# Tuning a minibinder against a plasmid stabilization system protein

The target was a plasmid stabilization system protein from Methanobacteriaceae.

Target sequence: MINMELEFKHSALKQLKSYKKKNPIAYKIIREQLGEVVKNPEDIRYKKVKRYPKYKRARKGNYRICFKVVDNCIYIGRIENRSKAYN

Starting binder sequence: QEEEEEEKRLEKKILAAMNAGASVKIGDLTISFPKGNSREVTITLGGYTFRFPDPKRAFTPKEVLEFAEIVADIEAEL

Modelled complex:
């Protein structure tokens, strides 16, 4: 029904490959979150990234997906693990 | 073992498409090489287009198959 394009930045792709191989629990959380973003990328619950305001964050558990929407393309920028990476 | 043989078959199909600059269909999934090589890969499934642009080097057939598996995983959530 929807002709959405997704583009993965190289870093996001490497993270997805690594999670799928090394942490399948995290991978399941991340792919479910990606599905939610693709279904409704303009959800008001996604907050802008202050330093990079074209980007938004989708959060599920300890994982955040940074993405932006330009026209009909969702750009997946990086995946963040908030538990230890930002403290 | 059957999984290993299937992976080898799929990798061969992908390699042939890469060398020809053509698309390849695996089930409902279509893999294309917009620049005529594996430096940029496009995968279409379920009306969605997934792009994997701009690597430092050409992707291998195994890597392309891994992308196809990730695409299928994500599409299953849609």
């Amino acid at each position: 029904m929807i002709n959405m394009e997704l583009e993965f930045k190289h870093s996001a792709l490497k993270q997805l490959k690594s999670y799928k191989k090394k942490n399948p629990i995290a991978y399941k959380i991340i792919r479910e979150q990606l599905g939610e973003v693709v279904k409704n990328p303009e959800d008001i619950r996604y907050k802008k990234v202050k330093r990079y305001p074209k980007y938004k964050r989708a959060r599920k558990g300890n994982y955040r997906i940074c993405f932006k929407v330009v026209d009909n393309c969702i750009y997946i920028g990086r995946i963040e693990n908030r538990s230890k990476a930002y403290n | 073992q059957e999984e290993e043989e299937e992976e080898k078959r799929l990798e061969k199909k992908i390699l042939a498409a890469m060398n020809a600059g053509a698309s390849v269909k695996i089930g409902d999934l279509t893999i294309s090489f917009p620049k005529g090589n594996s430096r940029e890969v496009t995968i279409t499934l379920g009306g969605y287009t997934f792009r994997f642009p701009d690597p430092k080097r050409a992707f291998t057939p195994k890597e392309v198959l891994e992308f196809a598996e990730i695409v299928a995983d994500i599409e299953a959530e849609l």

All structures and binding outcomes here were computed predictions, not measurements.

## Step 1: Arg51Met, Ile74Val, Leu78Phe

Editing the starting binder with Arg51Met, Ile74Val and Leu78Phe left computed binding about the same. On the binder's fourth strand, Met51 gave up salt bridges to target Glu5 and Glu7 but kept the backbone hydrogen bonds to Leu6 and Phe8. Val74 lost target Phe8, Phe78 lost target Lys39, and binder Asp73 lost its bridge to target Arg31. The surviving strand pairing may have cushioned these losses. The starting design remained the current lead.

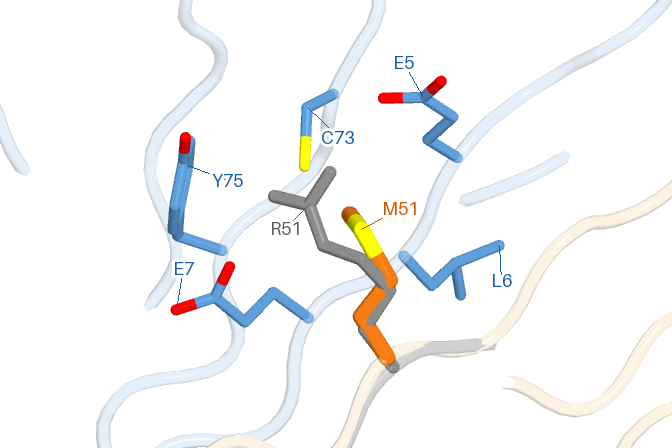
Arg51Met, with the old side chain gray, the new one orange, and target Glu5, Leu6, Glu7, Cys73 and Tyr75 blue. Throughout, dashed lines are the polar contacts of just the one model drawn; some don't hold up in repeat predictions, and the text doesn't count them.

## Step 2: Pro53Ala, Ile70Val, Glu77Ile

Together, Pro53Ala, Ile70Val and Glu77Ile were predicted to be severely damaging. Pro53 had rested against target Glu7, Ile70 against target Leu16 and Lys17, and Glu77 had formed a salt bridge with target Arg31. The variant could not be placed reliably on the target, so neither its contacts nor the edit responsible could be identified.

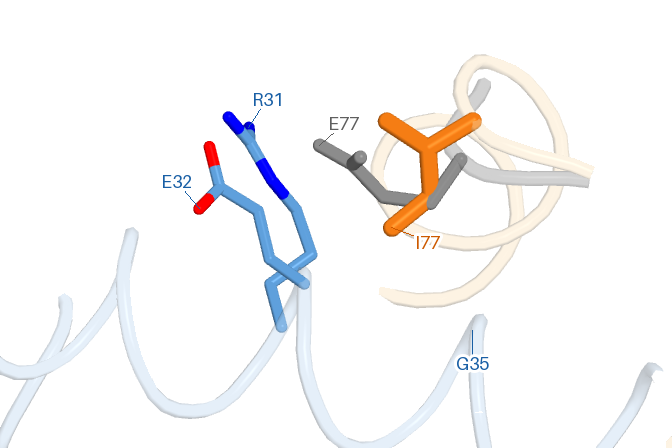
Glu77Ile beside target Arg31, Glu32 and Gly35.

## Step 3: Lys13Leu, Lys56Tyr, Ala76Lys

The combination of Lys13Leu, Lys56Tyr and Ala76Lys scored about level with the current lead and was not kept. These positions, in the binder's first helix, a loop and the second helix, made no consistent target contact before or after. Binder Asp73 again lost its bridge to target Arg31 without evident cost.

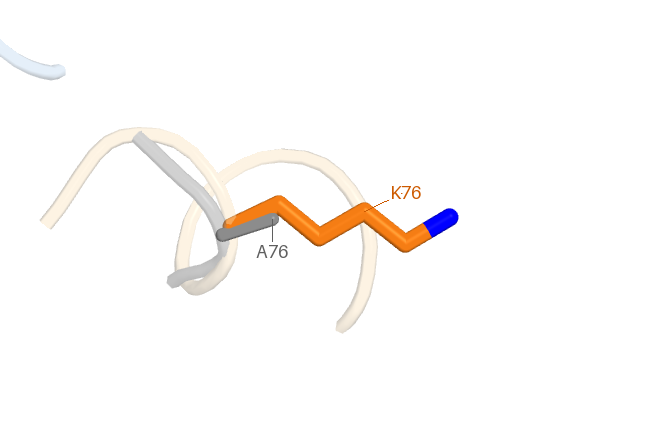
Ala76Lys, with no target residue near enough to draw.

## Step 4: Thr49Leu, Asp54Asn

With Thr49Leu and Asp54Asn, computed binding went up sharply. Binder position 49, on the fourth strand, kept its backbone hydrogen bonds to target Met4 and Leu6, while its side chain switched from target Glu5 to Ile2, a natural hydrophobic partner for leucine. Loop residue 54 only grazed target His10 in either form.

Binder Gly47 also gained a backbone hydrogen bond to target Asn3. Binder Tyr48 and Phe59 picked up target Asn3 and His10, respectively, while Leu78 lost target Lys39. The contacts suggested leucine as the larger contributor, but neither edit was tested alone. Both entered the current lead.

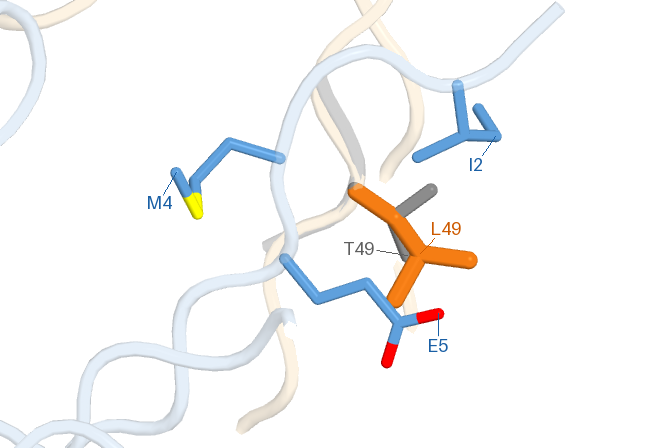
Thr49Leu beside target Ile2, Met4 and Glu5.

## Step 5: Ala72Ile

Ala72Ile was predicted to be tolerated, with no real gain, and was set aside. Neither side chain at this second-helix position engaged the target steadily, so the added hydrophobic bulk apparently had nothing there to cover.

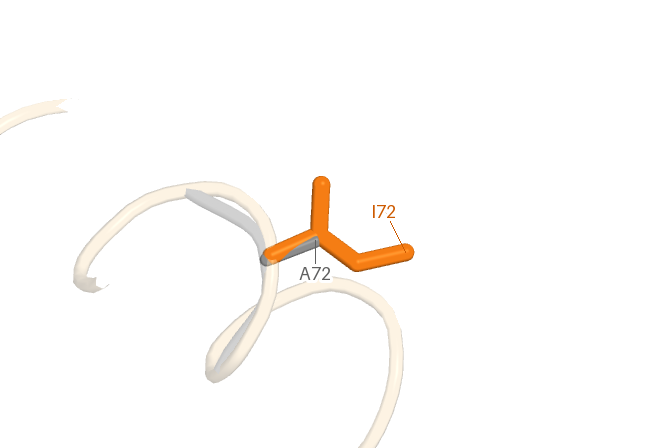
Ala72Ile, with no target residue within drawing range.

## Step 6: Gly47Tyr

Gly47Tyr was disfavored by the calculation. This binder loop residue kept its backbone hydrogen bond to target Asn3, added one to Met4, and leaned on Met1 and Asn3. However, binder Tyr48 lost target Asn3, and binder Ile70 lost target Lys17. Those losses, or the loss of glycine's backbone freedom, may have outweighed the new contacts.

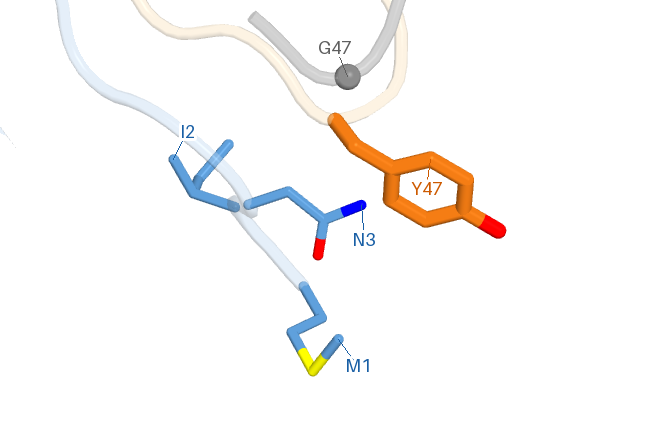
Gly47Tyr beside target Met1, Ile2 and Asn3.

## Step 7: Tyr48Leu, Glu69Ile, Glu77Gln

The modelled interface deteriorated with Tyr48Leu, Glu69Ile and Glu77Gln. Tyr48 had spanned target Asn3, Met4 and Val38, whereas the smaller leucine reached only Val38. Neutral Gln77 removed a like-charge encounter with target Glu32 but also the salt bridge to target Arg31. Position 69 stayed at the fringe of target Lys20. Either the lost ring or the lost bridge could have caused the decline.

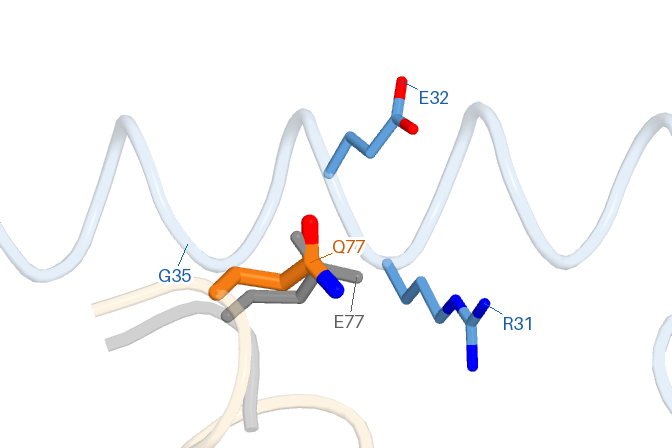
Glu77Gln beside target Arg31, Glu32 and Gly35.

## Step 8: Glu2Thr, Thr44Ile, Phe59Tyr

Glu2Thr, Thr44Ile and Phe59Tyr were jointly predicted to be advantageous. In a binder loop, Tyr59 preserved the ring's contact with target His10 and added a hydrogen bond to it, an interaction that tyrosine's hydroxyl makes possible. Position 44, on the third strand, still only brushed target Ile2, and binder position 2 had no lasting target contact. The hydrogen bond was a plausible explanation, though not an isolated one. All three edits were carried forward.

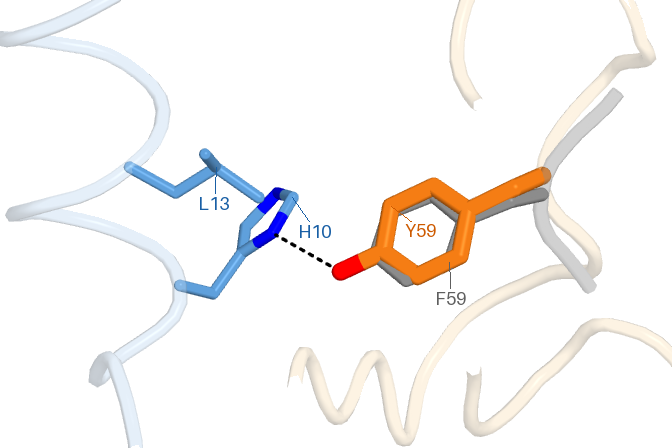
Phe59Tyr beside target His10 and Leu13.

## Step 9: Glu69Trp

Glu69Trp left computed binding essentially unchanged and was not adopted. Like the glutamate, tryptophan at this second-helix position scarcely reached target Lys20, and its large ring found no new partner.

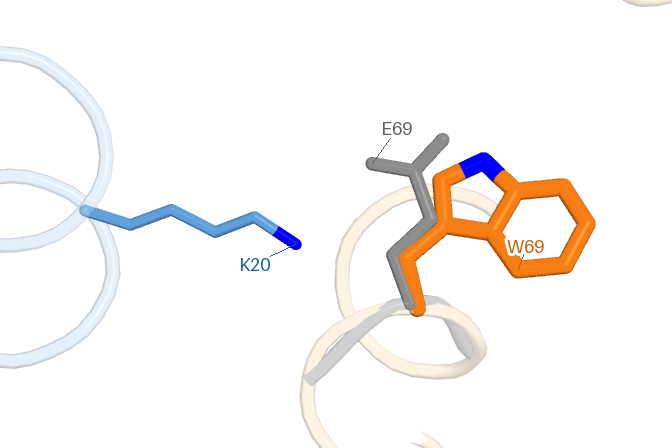
Glu69Trp beside target Lys20.

## Step 10: Ile70Ala, Asp73Thr

Pairing Ile70Ala with Asp73Thr sent computed binding down steeply. From the binder's second helix, Ile70 had covered target Leu16 and Lys17, while Asp73 had formed salt bridges to target Lys20 and Arg31 and a hydrogen bond to Tyr27. No trustworthy bound arrangement emerged for the variant. Removing hydrophobic bulk and negative charge together probably left the helix poorly anchored.

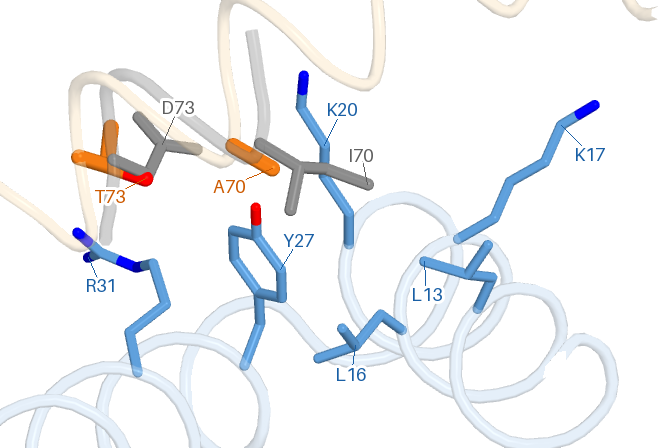
Asp73Thr and Ile70Ala among target Leu13, Leu16, Lys17, Lys20, Tyr27 and Arg31.

## Step 11: Asp73Asn

On its own, Asp73Asn scored below the current lead. Asparagine, similar in shape but uncharged, kept the hydrogen bond and packing with target Tyr27 and lost both salt bridges. Binder Glu69 took up target Lys20, but other contacts vanished, including binder Tyr59's hydrogen bond to target His10 and binder Ile70's contact with target Leu16. So conservative an edit suggested that the charge itself mattered.

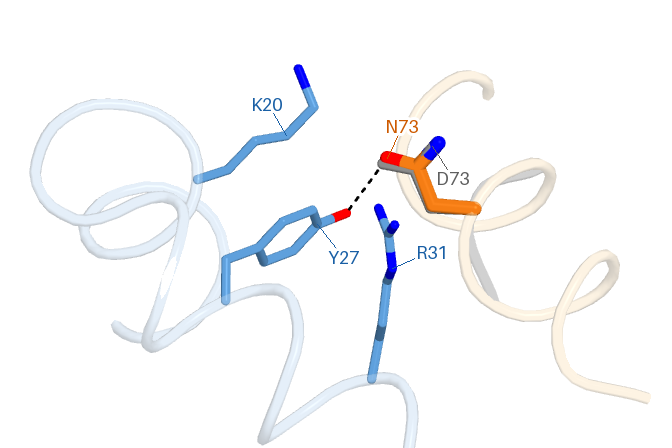
Asp73Asn beside target Lys20, Tyr27 and Arg31.

## Step 12: Glu66Trp, Ile70Trp, Ile74Trp

The second-helix edits Glu66Trp, Ile70Trp and Ile74Trp were strongly disfavored by the calculation. The rings did find new target partners: Trp66 reached Leu16, Trp70 reached Phe8 and Tyr27, and Trp74 reached Leu6, Arg31 and Val38. Yet Glu66's salt bridge to target Lys17 was gone, as was the packing of binder Asp73 and Leu78 against target Tyr27 and Gly35. The bulk may have kept the helix from seating properly, even as it touched more residues.

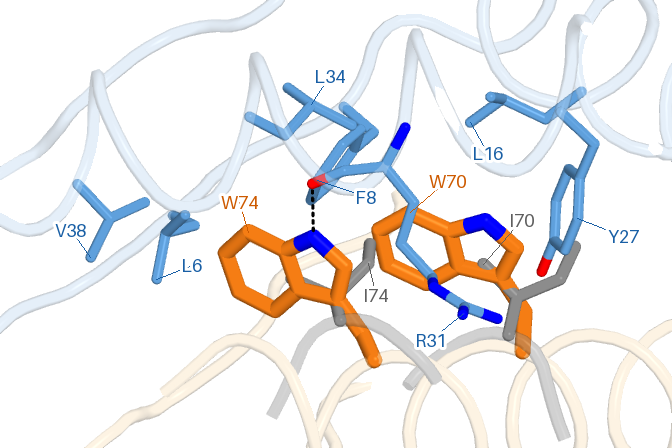
Ile70Trp and Ile74Trp among target Leu6, Phe8, Leu16, Tyr27, Arg31, Leu34 and Val38.

## Step 13: Asp73Phe

With Asp73Phe, the modelled interface deteriorated badly. Phenylalanine lay against target Arg31 but made no salt bridges and lost target Tyr27 entirely. Binder Phe50 also lost target Phe8, and a new bridge from binder Glu69 to target Lys20 did not compensate. The milder decline with asparagine suggested that hydrogen bonding mattered here as well as charge.

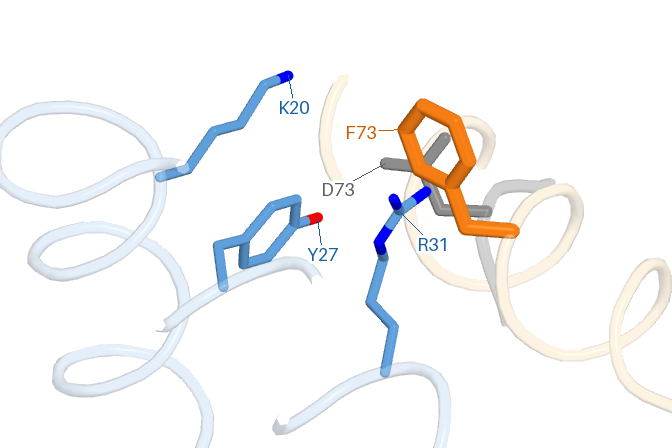
Asp73Phe beside target Lys20, Tyr27 and Arg31.

## Step 14: Leu49Tyr

Leu49Tyr scored far below the current lead. The backbone hydrogen bonds to target Met4 and Leu6 survived, but the side chain left target Ile2 for Asn3 and Glu5. Binder Gly47 now hydrogen-bonded to target Asn3 without pairing backbone to backbone, and binder Tyr48 lost its contact with that residue. Threonine had also missed Ile2, which supported the inference that leucine's hydrophobic contact secured this end of the strand.

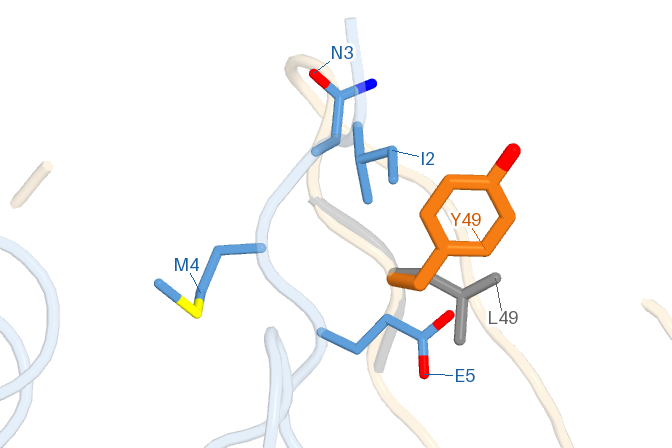
Leu49Tyr beside target Ile2, Asn3, Met4 and Glu5.

## Step 15: Phe67Ile

Phe67Ile was favored by the calculation and joined the current lead. Both side chains met target Leu13 from the second helix, so the contact changes lay elsewhere. Binder Ile44 settled against target Ile2, Pro55 against target His10, and Glu69 formed a salt bridge with target Lys20. Meanwhile, binder Phe50 lost target Phe8, and Asp73 lost its bridge to target Arg31. The smaller side chain may have let the binder shift into a better fit.

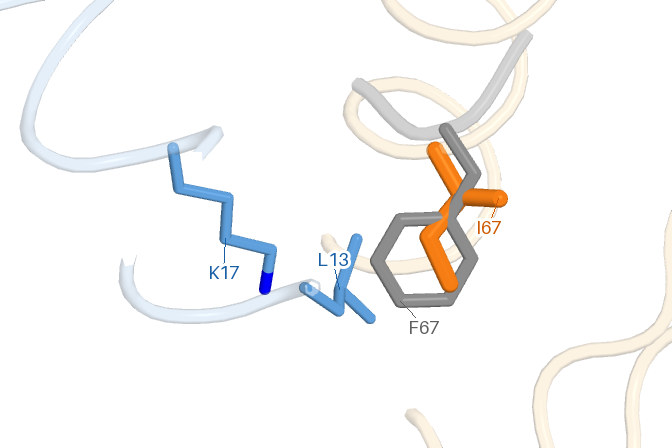
Phe67Ile beside target Leu13 and Lys17.

## Step 16: Pro55Gly

Pro55Gly was predicted to be roughly neutral and was not kept. This binder loop residue lost target His10, and binder Tyr59 lost its hydrogen bond to the same histidine, while binder Phe50 regained target Phe8. Either the changes offset each other or those His10 contacts counted for little.

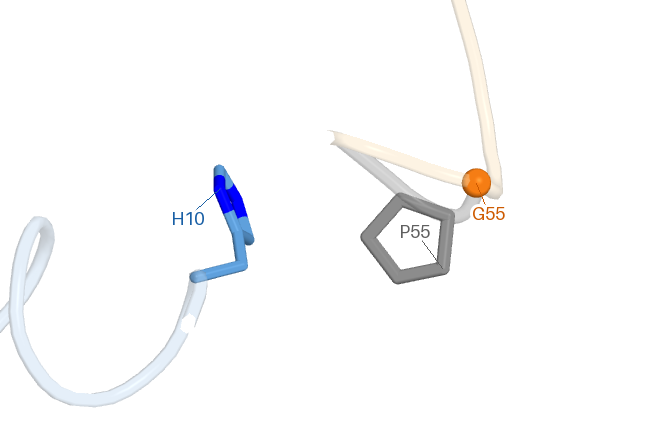
Pro55Gly beside target His10.

## What this target wants from a binder

The best design overall came from step 15 and scored far above the start in predicted binding. It carried Glu2Thr, Thr44Ile, Thr49Leu, Asp54Asn, Phe59Tyr and Phe67Ile.

Final binder sequence: QTEEEEEKRLEKKILAAMNAGASVKIGDLTISFPKGNSREVTIILGGYLFRFPNPKRAYTPKEVLEIAEIVADIEAEL

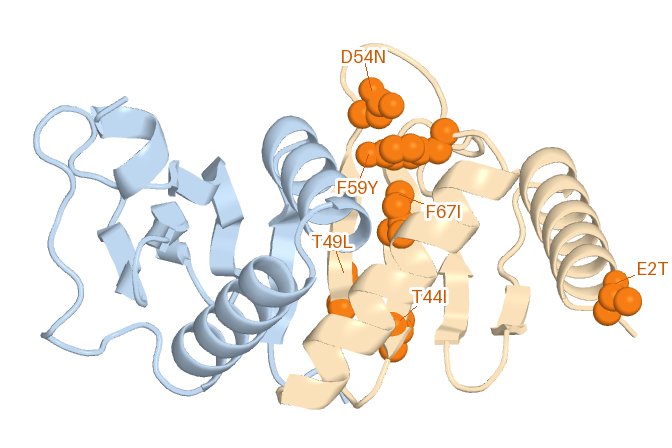
The final complex, with the target pale blue, the binder pale orange, and side chains that differ from the start as orange spheres.

The predictions favored a binder strand paired through positions 49 and 51 with the backbone of target Met4, Leu6 and Phe8. Along that stretch, they preferred glycine at 47, leucine at 49 against target Ile2 and, less certainly, tyrosine at 48. Binder Tyr59 appeared to suit target His10, although its hydrogen bond could be lost without a net penalty.

On the binder's second helix, the calculations preferred isoleucine to phenylalanine at 67. The best design also kept isoleucines at 70 and 74, against hydrophobic target residues, and acidic side chains at 66, 69, 73 and 77, facing target Lys17, Lys20 and Arg31. Asp73 had the clearest support, combining a salt bridge to target Lys20 with a hydrogen bond to Tyr27, whereas its bridge to Arg31 seemed dispensable.

The predictions argued against tyrosine at binder position 47 or 49, removing the charge at 73, and loading 66, 70 and 74 with tryptophan together. Both combinations that shortened Ile70 also fared very poorly, and extra bulk at 69 or 72 brought no computed benefit.